Client: The target is a LytR/AlgR family response regulator transcription factor from Ekhidna sp.

Target sequence: MIRILVVEDEALVAQRLIRFIREGDDHPKEIYHIQSLDAAESYLSNHTVDLLFLDLNLHGKQGFNLLKSFVDKNFHTIIVSAYTDKAIEAFEYGVLDYICKPFTKERIRKALARFSSNGTTGSGSTTHLAVRIKNELKFIPLSEVSYLQAASIYSELVLMNGTKYVYDKPLNSLMQILPEHYKRVHRSYAVDVARIESIVKVKHNTYEVQLTNGHALPISRSIRHELQDLLQMR

Starting nanobody, numbered sequentially like the target: QVQLVETGGGLVQPGGSLRLSCTASGFTLNYGFITWYRQAPGKQRELVAVIRAPSDKTNYTDSVRGRFTISRDNTKNMVYLQMNSLKPEDTAVYYCNVFSRSSWGQGTQVTVSS

This is the structural model for those sequences.
């Protein structure tokens, strides 16, 4: 039984969304609909929810206030909004998906598929990062990201195939929304620790971590000592 | 709130056994390097054993190899250290840790004395 809260002030939009949610897969669902942010905040404080569908613009208030209040809760959030330019900010709060209005049945089905692949338990981890390329919003699965690189006031997502995307926030901000198994291994680099294969010496006192896909990253001195112990223990 | 809690320490005679447990709250032990460290009085904290999730590949420092076994239980979010054939030099406070996190628990005291 998946417990779903829909927060949407327009009744016809909510009805269509709920219908698409019920039709999107065969999982049993309990769906509750609320029309205001204040009522939604009260409900989330008093009830267990597995999945939240949230409209960002409710009665002149920004739905982001609700996200900020519940950033550490154990449920997933899908944003449904007329605003196309807020997706990057939404993903900084660890939302699962961002759906632009008007939405289709297929788009809701895809969002439900993302939820199903993450399950209803876990640490509330981000699975995708949103980037804007020209006028197009692209969602990059973390499973395709090899490492993250600091680039002054922004970050680069470096994919397994070498493709790079710009993320419009510095690496420190990005680390706050990444899953707990991501580690900043250098001033300029962060990586999923599951991808670390080995440490190699490059030259005098200079070391790199080798990732399972062959990428190599410099590491700080403290990280080097810790990883040497972990990987090369006798 | 992220916490690591160690239990299972105690006083034991040389040659005895203990099983230490580590429970995590606020995150899961599904990925990365999960470790046991120990610290004897006046000495630096030293790595004892590591298990890598999800592969469950293990490794040990030479002084405990063959006597200690690290394992984990995914369903309980726990990591264990089975310590057999204990020696006085194993006396220390034992800590679990996870490489991707920077927090330490209180540890659990193991004392091996005749």
């Amino acid at each position: 039984m998946i417990r779903i809260l829909v927060v949407e002030d327009e009744a016809l939009v909510a009805q269509r969304l709920i219908r698409f949610i019920r039709e999107g897969d065969d999982h049993p669902k309990e769906i509750y609909h609320i029309q205001s942010l204040d009522a939604a905040e009260s409900y989330l404080s008093n009830h267990t929810v597995d999945l939240l569908f949230l409209d960002l613009n409710l009665h002149g208030k920004q739905g982001f206030n609700l996200l900020k209040s519940f950033v550490d809760k154990n449920f997933h959030t899908i944003i449904v909004s007329a605003y196309t330019d807020k997706a990057i900010e939404a993903f900084e709060y660890g939302v699962l998906d961002y759906i632009c209005k008007p939405f289709t049945k297929e788009r809701i089905r895809k969002a439900l598929a993302r939820f199903s692949s993450n399950g209803t338990t876990g640490s509330g981890s981000t699975t995708h990062l949103a980037v804007r390329i020209k006028n197009e919003l692209k969602f990059i699965p973390l499973s395709e990201v090899s490492y993250l690189q600091a680039a002054s006031i922004y970050s680069e997502l470096v994919l397994m195939n070498g493709t790079k995307y710009v993320y419009d926030k510095p690496l420190n901000s990005l680390m706050q929304i990444l899953p707990e198994h991501y580690k900043r291994v250098h001033r300029s680099y962060a990586v999923d620790v599951a991808r670390i294969e080995s440490i190699v010496k490059v030259k005098h006192n200079t070391y790199e971590v080798q990732l399972t896909n062959g990428h190599a990253l410099p590491i700080s001195r403290s990280i080097r000592h810790e990883l040497q112990d972990l990987l090369q223990m006798r | 709130q992220v916490q690591l809690v160690e239990t299972g320490g105690g006083l034991v005679q040389p040659g005895g056994s203990l099983r230490l447990s580590c429970t995590a709250s606020g995150f899961t032990l599904n990925y990365g390097f999960i470790t046991w460290y120990r610290q004897a009085p006046g000495k630096q904290r030293e790595l004892v054993a590591v298990i890598r999730a999800p592969s469950d590949k293990t490794n040990y420092t030479d002084s405990v190899r063959g006597r200690f076994t690290i394992s984990r239980d995914n369903t309980k979010n726990m990591v264990y250290l089975q310590m057999n054939s204990l020696k006085p030099e194993d006396t220390a406070v034992y800590y679990c840790n996870v490489f991707s996190r920077s927090s330490w628990g209180q540890g659990t005291q193991v004392t091996v004395s005749s």

Consultant: None of these binders has been made or tested, so every structure and binding effect is a prediction.

Client: The first design is Phe33Leu. The binder's Phe33, in CDR1, lies against the target's Leu227, Leu230 and Leu231. Does binding go down?

Consultant: Yes, predicted binding drops sharply, and no reliable pose emerges. Leucine is still hydrophobic, but probably too small to cover this helical patch as the ring does.

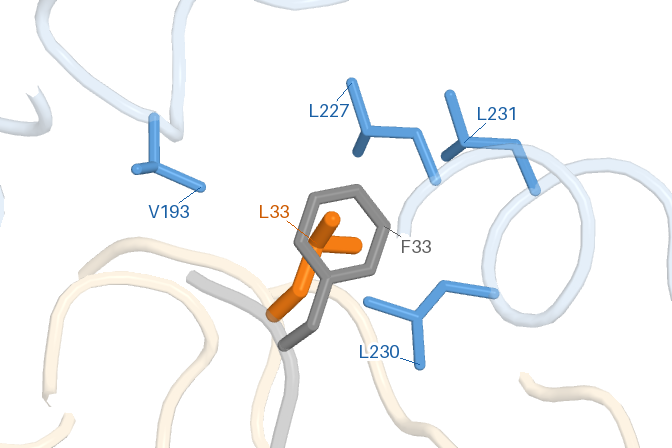
Phe33Leu near target Leu227, Leu230 and Leu231, with the old side chain gray, the new one orange and target residues blue. In every panel, a dashed line is a polar contact in that particular model; only those that persist from model to model count as bonds in the text.

Client: Ser100, in CDR3, hydrogen-bonds to the backbone of the target's Glu180 and touches its His181. Is Ser100Gly a gain in affinity?

Consultant: No, predicted affinity is about unchanged. Glycine only grazes Glu180 and Lys183, and the binder's Phe27 and Phe99 lose some contacts, so serine's hydrogen bond seems dispensable. We keep the starting sequence as the working design.

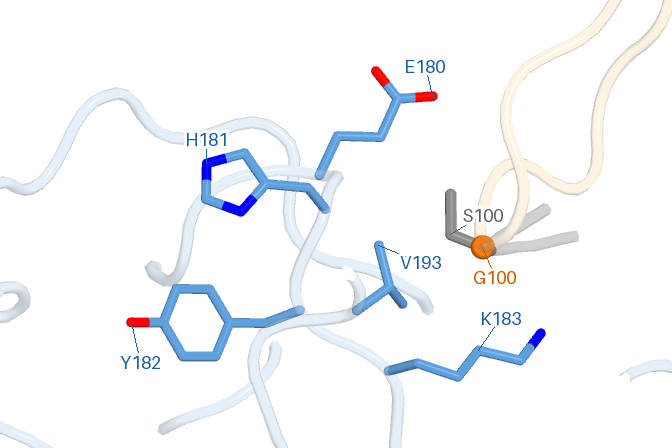
Ser100Gly beside target Glu180, His181 and Lys183.

Client: Asn59, in CDR2, rests on the target's Met233 and hydrogen-bonds to its backbone. Does Asn59Glu bind more tightly or more loosely?

Consultant: More loosely in the prediction, with an uncertain pose. Glutamate may be a poor fit because it adds charge beside methionine and cannot donate a hydrogen bond.

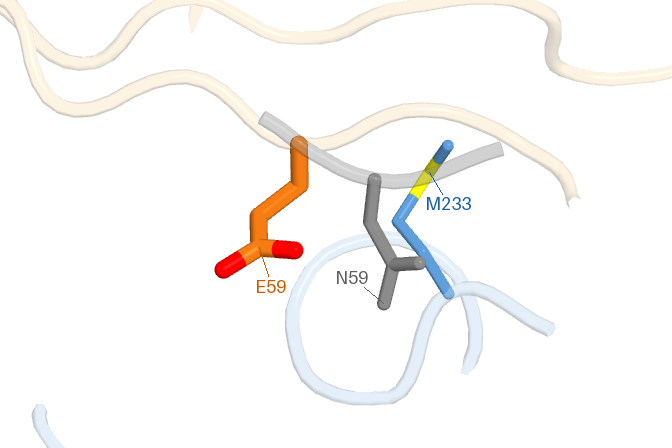
Asn59Glu beside target Met233.

Client: Arg101, in CDR3, leans on the target's Glu180. Should Arg101Asp count as a downgrade?

Consultant: Yes, a large predicted downgrade, and the binder cannot be placed with confidence. A negative charge replaces a positive one next to glutamate, so repulsion is the likely cause.

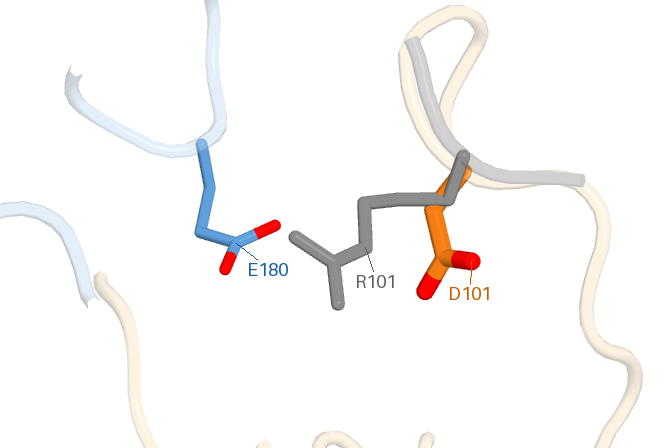
Arg101Asp beside target Glu180.

Client: Arg52, in CDR2, hydrogen-bonds to the target's backbone at Val193, Ala194 and Ile196. Would Arg52Lys lose grip?

Consultant: Yes, its modelled grip loosens. Lysine keeps the bond to Ile196 and touches Ala194, but loses the other bonds. The charge is the same, which suggests that arginine's broad guanidinium group is better at bridging backbone oxygens.

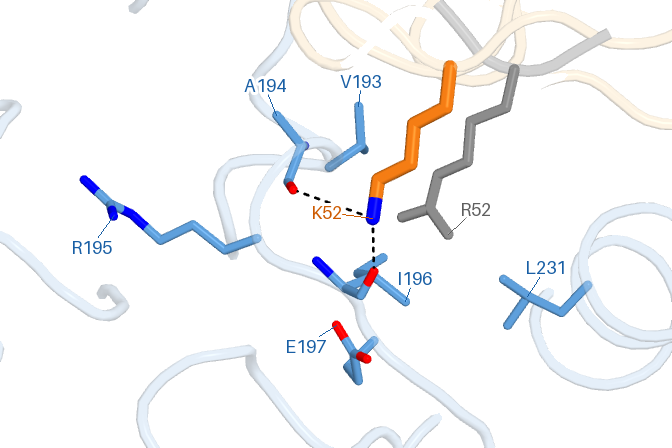
Arg52Lys near target Val193, Ala194 and Ile196.

Client: Thr28, in CDR1, only brushes the target's Glu180. Does binding fall after Thr28Arg?

Consultant: No, it is predicted to stay level. Arginine makes only glancing contact with the target's Thr120 and Thr121, so this position appears peripheral.

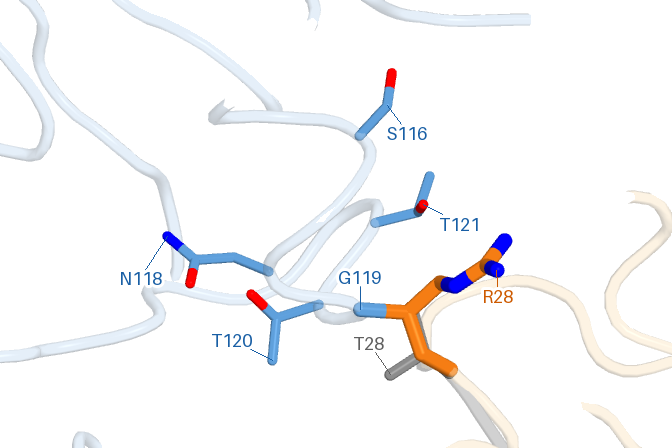
Thr28Arg near target Thr120 and Thr121, with the old binder laid onto the new pose.

Client: Tyr31, also in CDR1, sits against the target's His181. Does Tyr31Asp improve affinity?

Consultant: No, computed affinity is much the same. Aspartate touches the target's Ala194 instead, and the binder's Val2 reaches Glu180. The ring seems unnecessary, or the new contacts offset its loss.

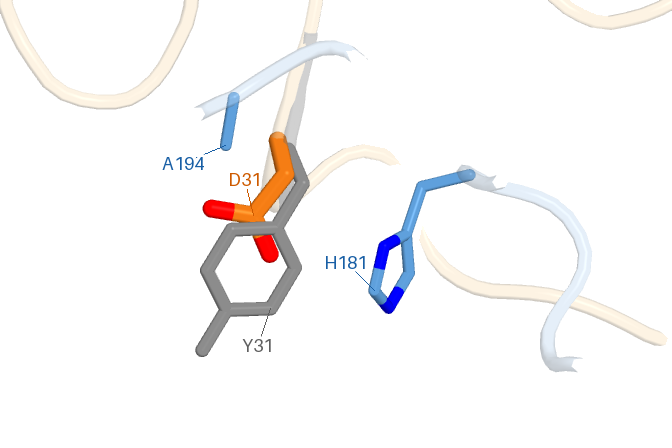
Tyr31Asp with target His181 and Ala194.

Client: Val50, in CDR2, nestles against the target's Leu230 and Met233. Is Val50Asn tighter or looser than the working design?

Consultant: Looser, as predicted. Asparagine hydrogen-bonds to the backbone of Leu230, while the binder's Thr35 picks up Leu230 and Val2 picks up Glu180. These gains apparently cannot repay the loss of nonpolar packing on greasy side chains.

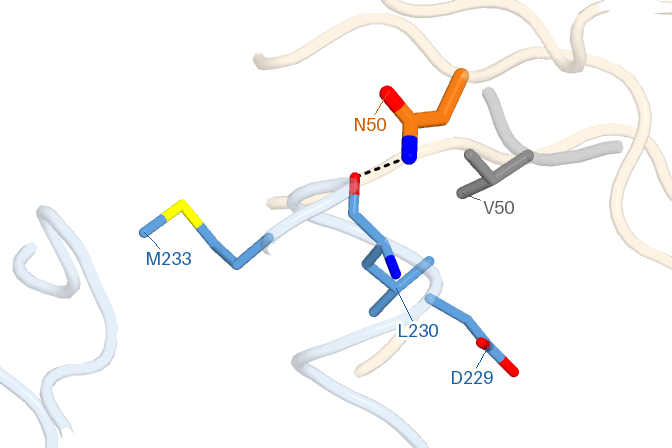
Val50Asn beside target Leu230 and Met233.

Client: Back to Arg52 and its bonds to the target's backbone at Val193, Ala194 and Ile196. Is Arg52Phe a downgrade?

Consultant: No, the prediction makes it a lateral move. The pose shifts, and the ring settles on the target's Met233 and Arg234. Packing at this different spot may compensate for the lost hydrogen bonds. The working design keeps arginine.

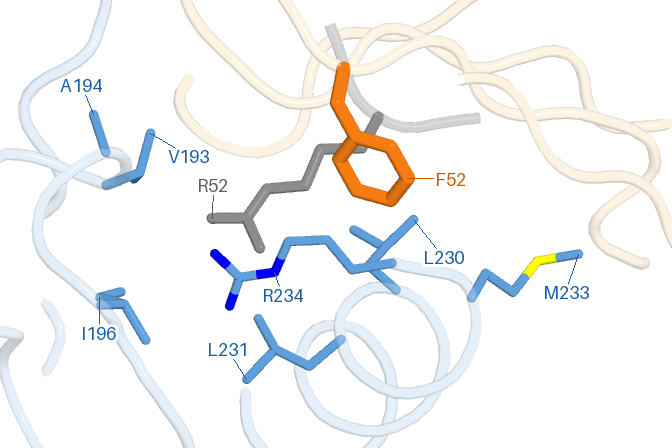
Arg52Phe with target Val193, Ala194, Ile196, Met233 and Arg234.

Client: Phe99, in CDR3, contacts the target's Lys183, Val193, Ile223, Glu226, Leu227 and Leu230, with a backbone hydrogen bond to Lys183. Would Phe99Thr lose grip?

Consultant: Yes, the predicted grip loosens greatly, and there is no trustworthy pose. Threonine is presumably too short to fill this largely hydrophobic pocket.

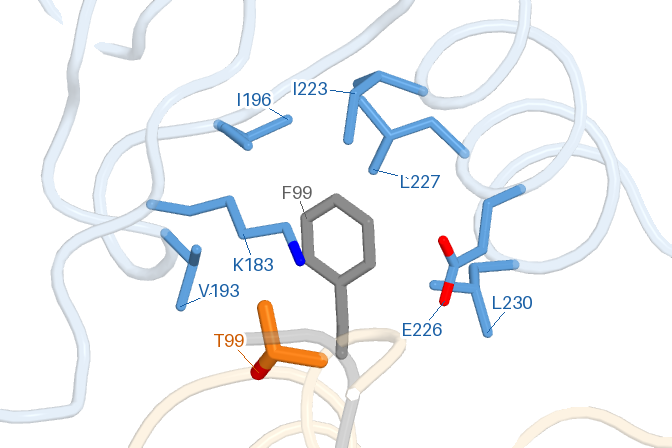
Phe99Thr, laid onto the earlier design's pose, among target Lys183, Val193, Ile223, Glu226, Leu227 and Leu230.

Client: Arg101 again, which lies against the target's Glu180. Does binding go down with Arg101Glu?

Consultant: Yes, steeply in the prediction, and the pose is again doubtful. The longer acid fares like aspartate, pointing to charge more than reach as the problem.

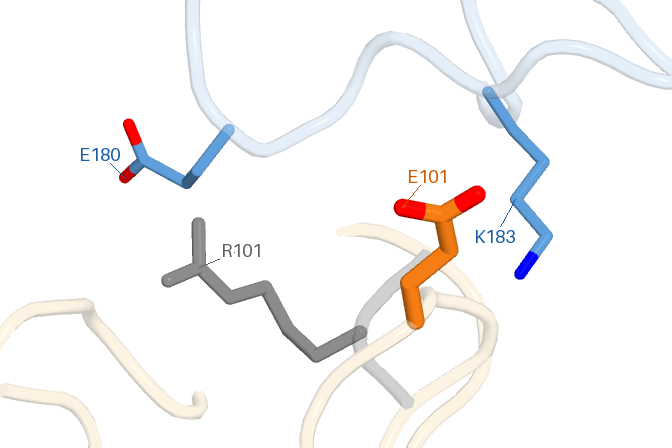
Arg101Glu, laid onto the earlier design's pose, near target Glu180 and Lys183.

Client: Next is Arg52His, replacing the arginine that bonds to the target's backbone around Ala194. Is that a gain in affinity?

Consultant: No, predicted affinity falls a long way, with no dependable placement. Histidine may be too short for arginine's bonds and too polar to pack as phenylalanine does, though there are no contacts to confirm that.

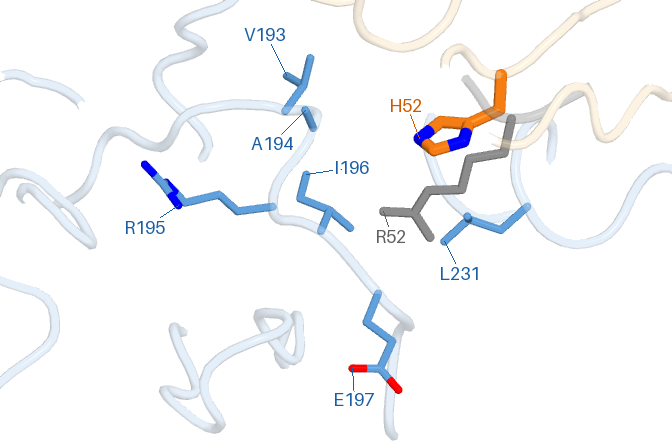
Arg52His near target Val193, Ala194 and Ile196.

Client: Phe99Tyr adds a hydroxyl to the ring in the pocket lined by the target's Val193, Ile223, Glu226, Leu227 and Leu230. Tighter or looser?

Consultant: It is predicted to bind more tightly, and becomes the working design. Tyrosine keeps most of the packing and hydrogen-bonds to Glu226, although the Ile223 contact and the backbone bond to Lys183 drop out. Elsewhere in the binder, Phe33 gains Val193 and Phe27 leaves Glu180. The likely benefit is a ring that still fills the pocket while pairing with the acid at its edge.

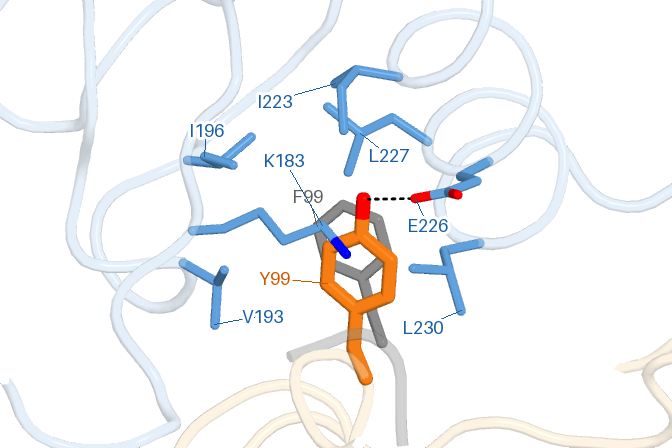
Phe99Tyr among target Lys183, Val193, Glu226, Leu227 and Leu230.

Client: With Tyr99 in place, take Ser100, which touches the target's His181 and bonds to the backbone of Glu180. Is Ser100Pro a downgrade?

Consultant: No, a predicted upgrade, so the working design now carries both swaps. Proline gives up the hydrogen bond but fits against His181, Lys183 and Val193. The binder's Arg52 gains a backbone bond to Val193, while its Tyr31 loses contact with the target's Asp192 and Ala194. Proline's compact ring probably adds packing and may stiffen CDR3.

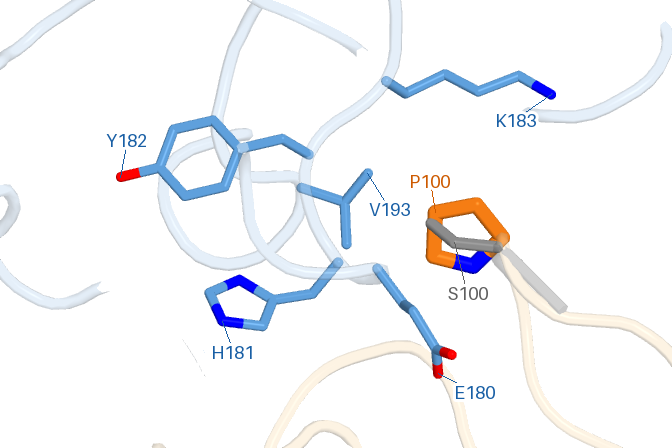
Ser100Pro beside target Glu180, His181, Lys183 and Val193.

Client: Pro100 now meets the target's His181, Lys183 and Val193. Would Pro100Gln lose grip?

Consultant: Yes, the modelled grip is far weaker. Glutamine holds only His181, though the binder's Tyr31 regains Ala194. A long, flexible, polar side chain seems ill suited to this small niche, so proline stays.

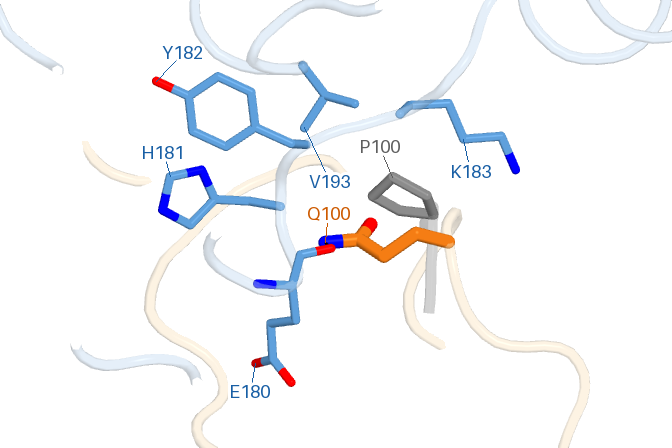
Pro100Gln beside target His181, Lys183 and Val193.

Client: In the working design, Phe33 covers the target's Val193, Leu227, Leu230 and Leu231. Does binding drop after Phe33Met?

Consultant: Yes, it is predicted to drop. Methionine keeps Leu230 and Leu231 but misses Val193 and Leu227. Together with the leucine result, this suggests that the patch needs a broad ring as well as hydrophobicity.

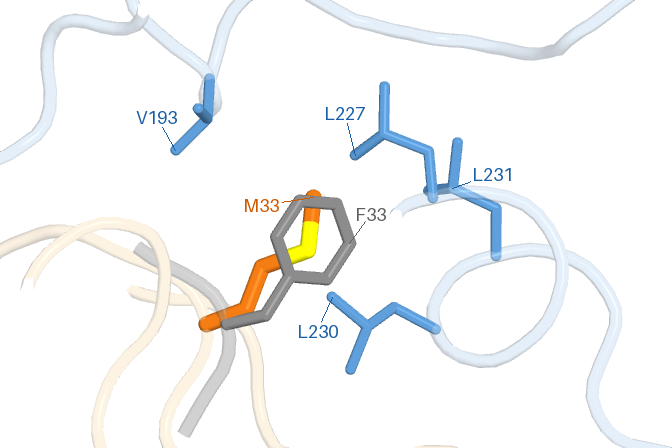
Phe33Met near target Val193, Leu227, Leu230 and Leu231.

Client: Arg52 now hydrogen-bonds to the target's backbone at Val193 and Ile196. Does Arg52Glu raise affinity?

Consultant: No, it greatly reduces predicted affinity. Glutamate makes no lasting contact with the target, although the binder's Asn59 recovers its bond to the backbone of Met233. An acid cannot donate hydrogen bonds to backbone oxygens, and the target's nearby Glu197 may repel it.

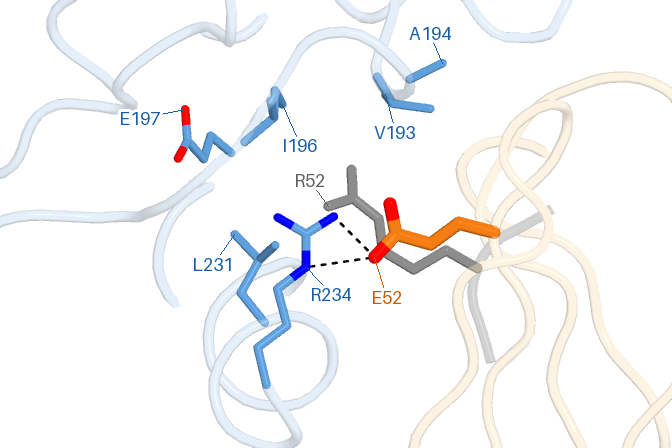
Arg52Glu near target Val193, Ile196 and Glu197.

Client: Which design is best overall?

Consultant: The one carrying Phe99Tyr and Ser100Pro. It is predicted to bind far better than the start, with a confidently modelled interface.

Its sequence: QVQLVETGGGLVQPGGSLRLSCTASGFTLNYGFITWYRQAPGKQRELVAVIRAPSDKTNYTDSVRGRFTISRDNTKNMVYLQMNSLKPEDTAVYYCNVYPRSSWGQGTQVTVSS

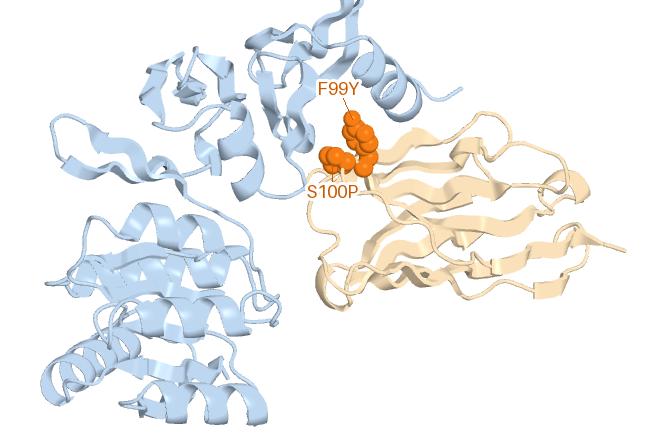
The final complex, with the target pale blue, the binder pale orange and the side chains of Phe99Tyr and Ser100Pro as orange spheres.

Client: So what does this target want from a binder?

Consultant: The predictions favor aromatic rings over the hydrophobic surface formed by the target's Val193, Leu227, Leu230 and Leu231. That means phenylalanine at binder position 33 and tyrosine at 99, where it also bonds to Glu226. They favor compact proline at 100 and nonpolar valine at 50, against the target's Met233.

Around that core, they favor arginine at 101, which forms a salt bridge with the target's Glu180 in the final model, and arginine at 52 for the backbone of Val193 and Ile196. Phenylalanine at 52 does about as well in a shifted pose. The binder's Lys57 pairs with Glu197, and its framework residues Leu47, Thr61 and Asp62 hold the target's tail, but no swap probes those contacts. Positions 28 and 31 tolerate the changes tried.

The predictions argue against acids at binder positions 52, 59 and 101, lysine or histidine at 52, asparagine at 50, glutamine at 100, and giving up the ring at 33 or 99.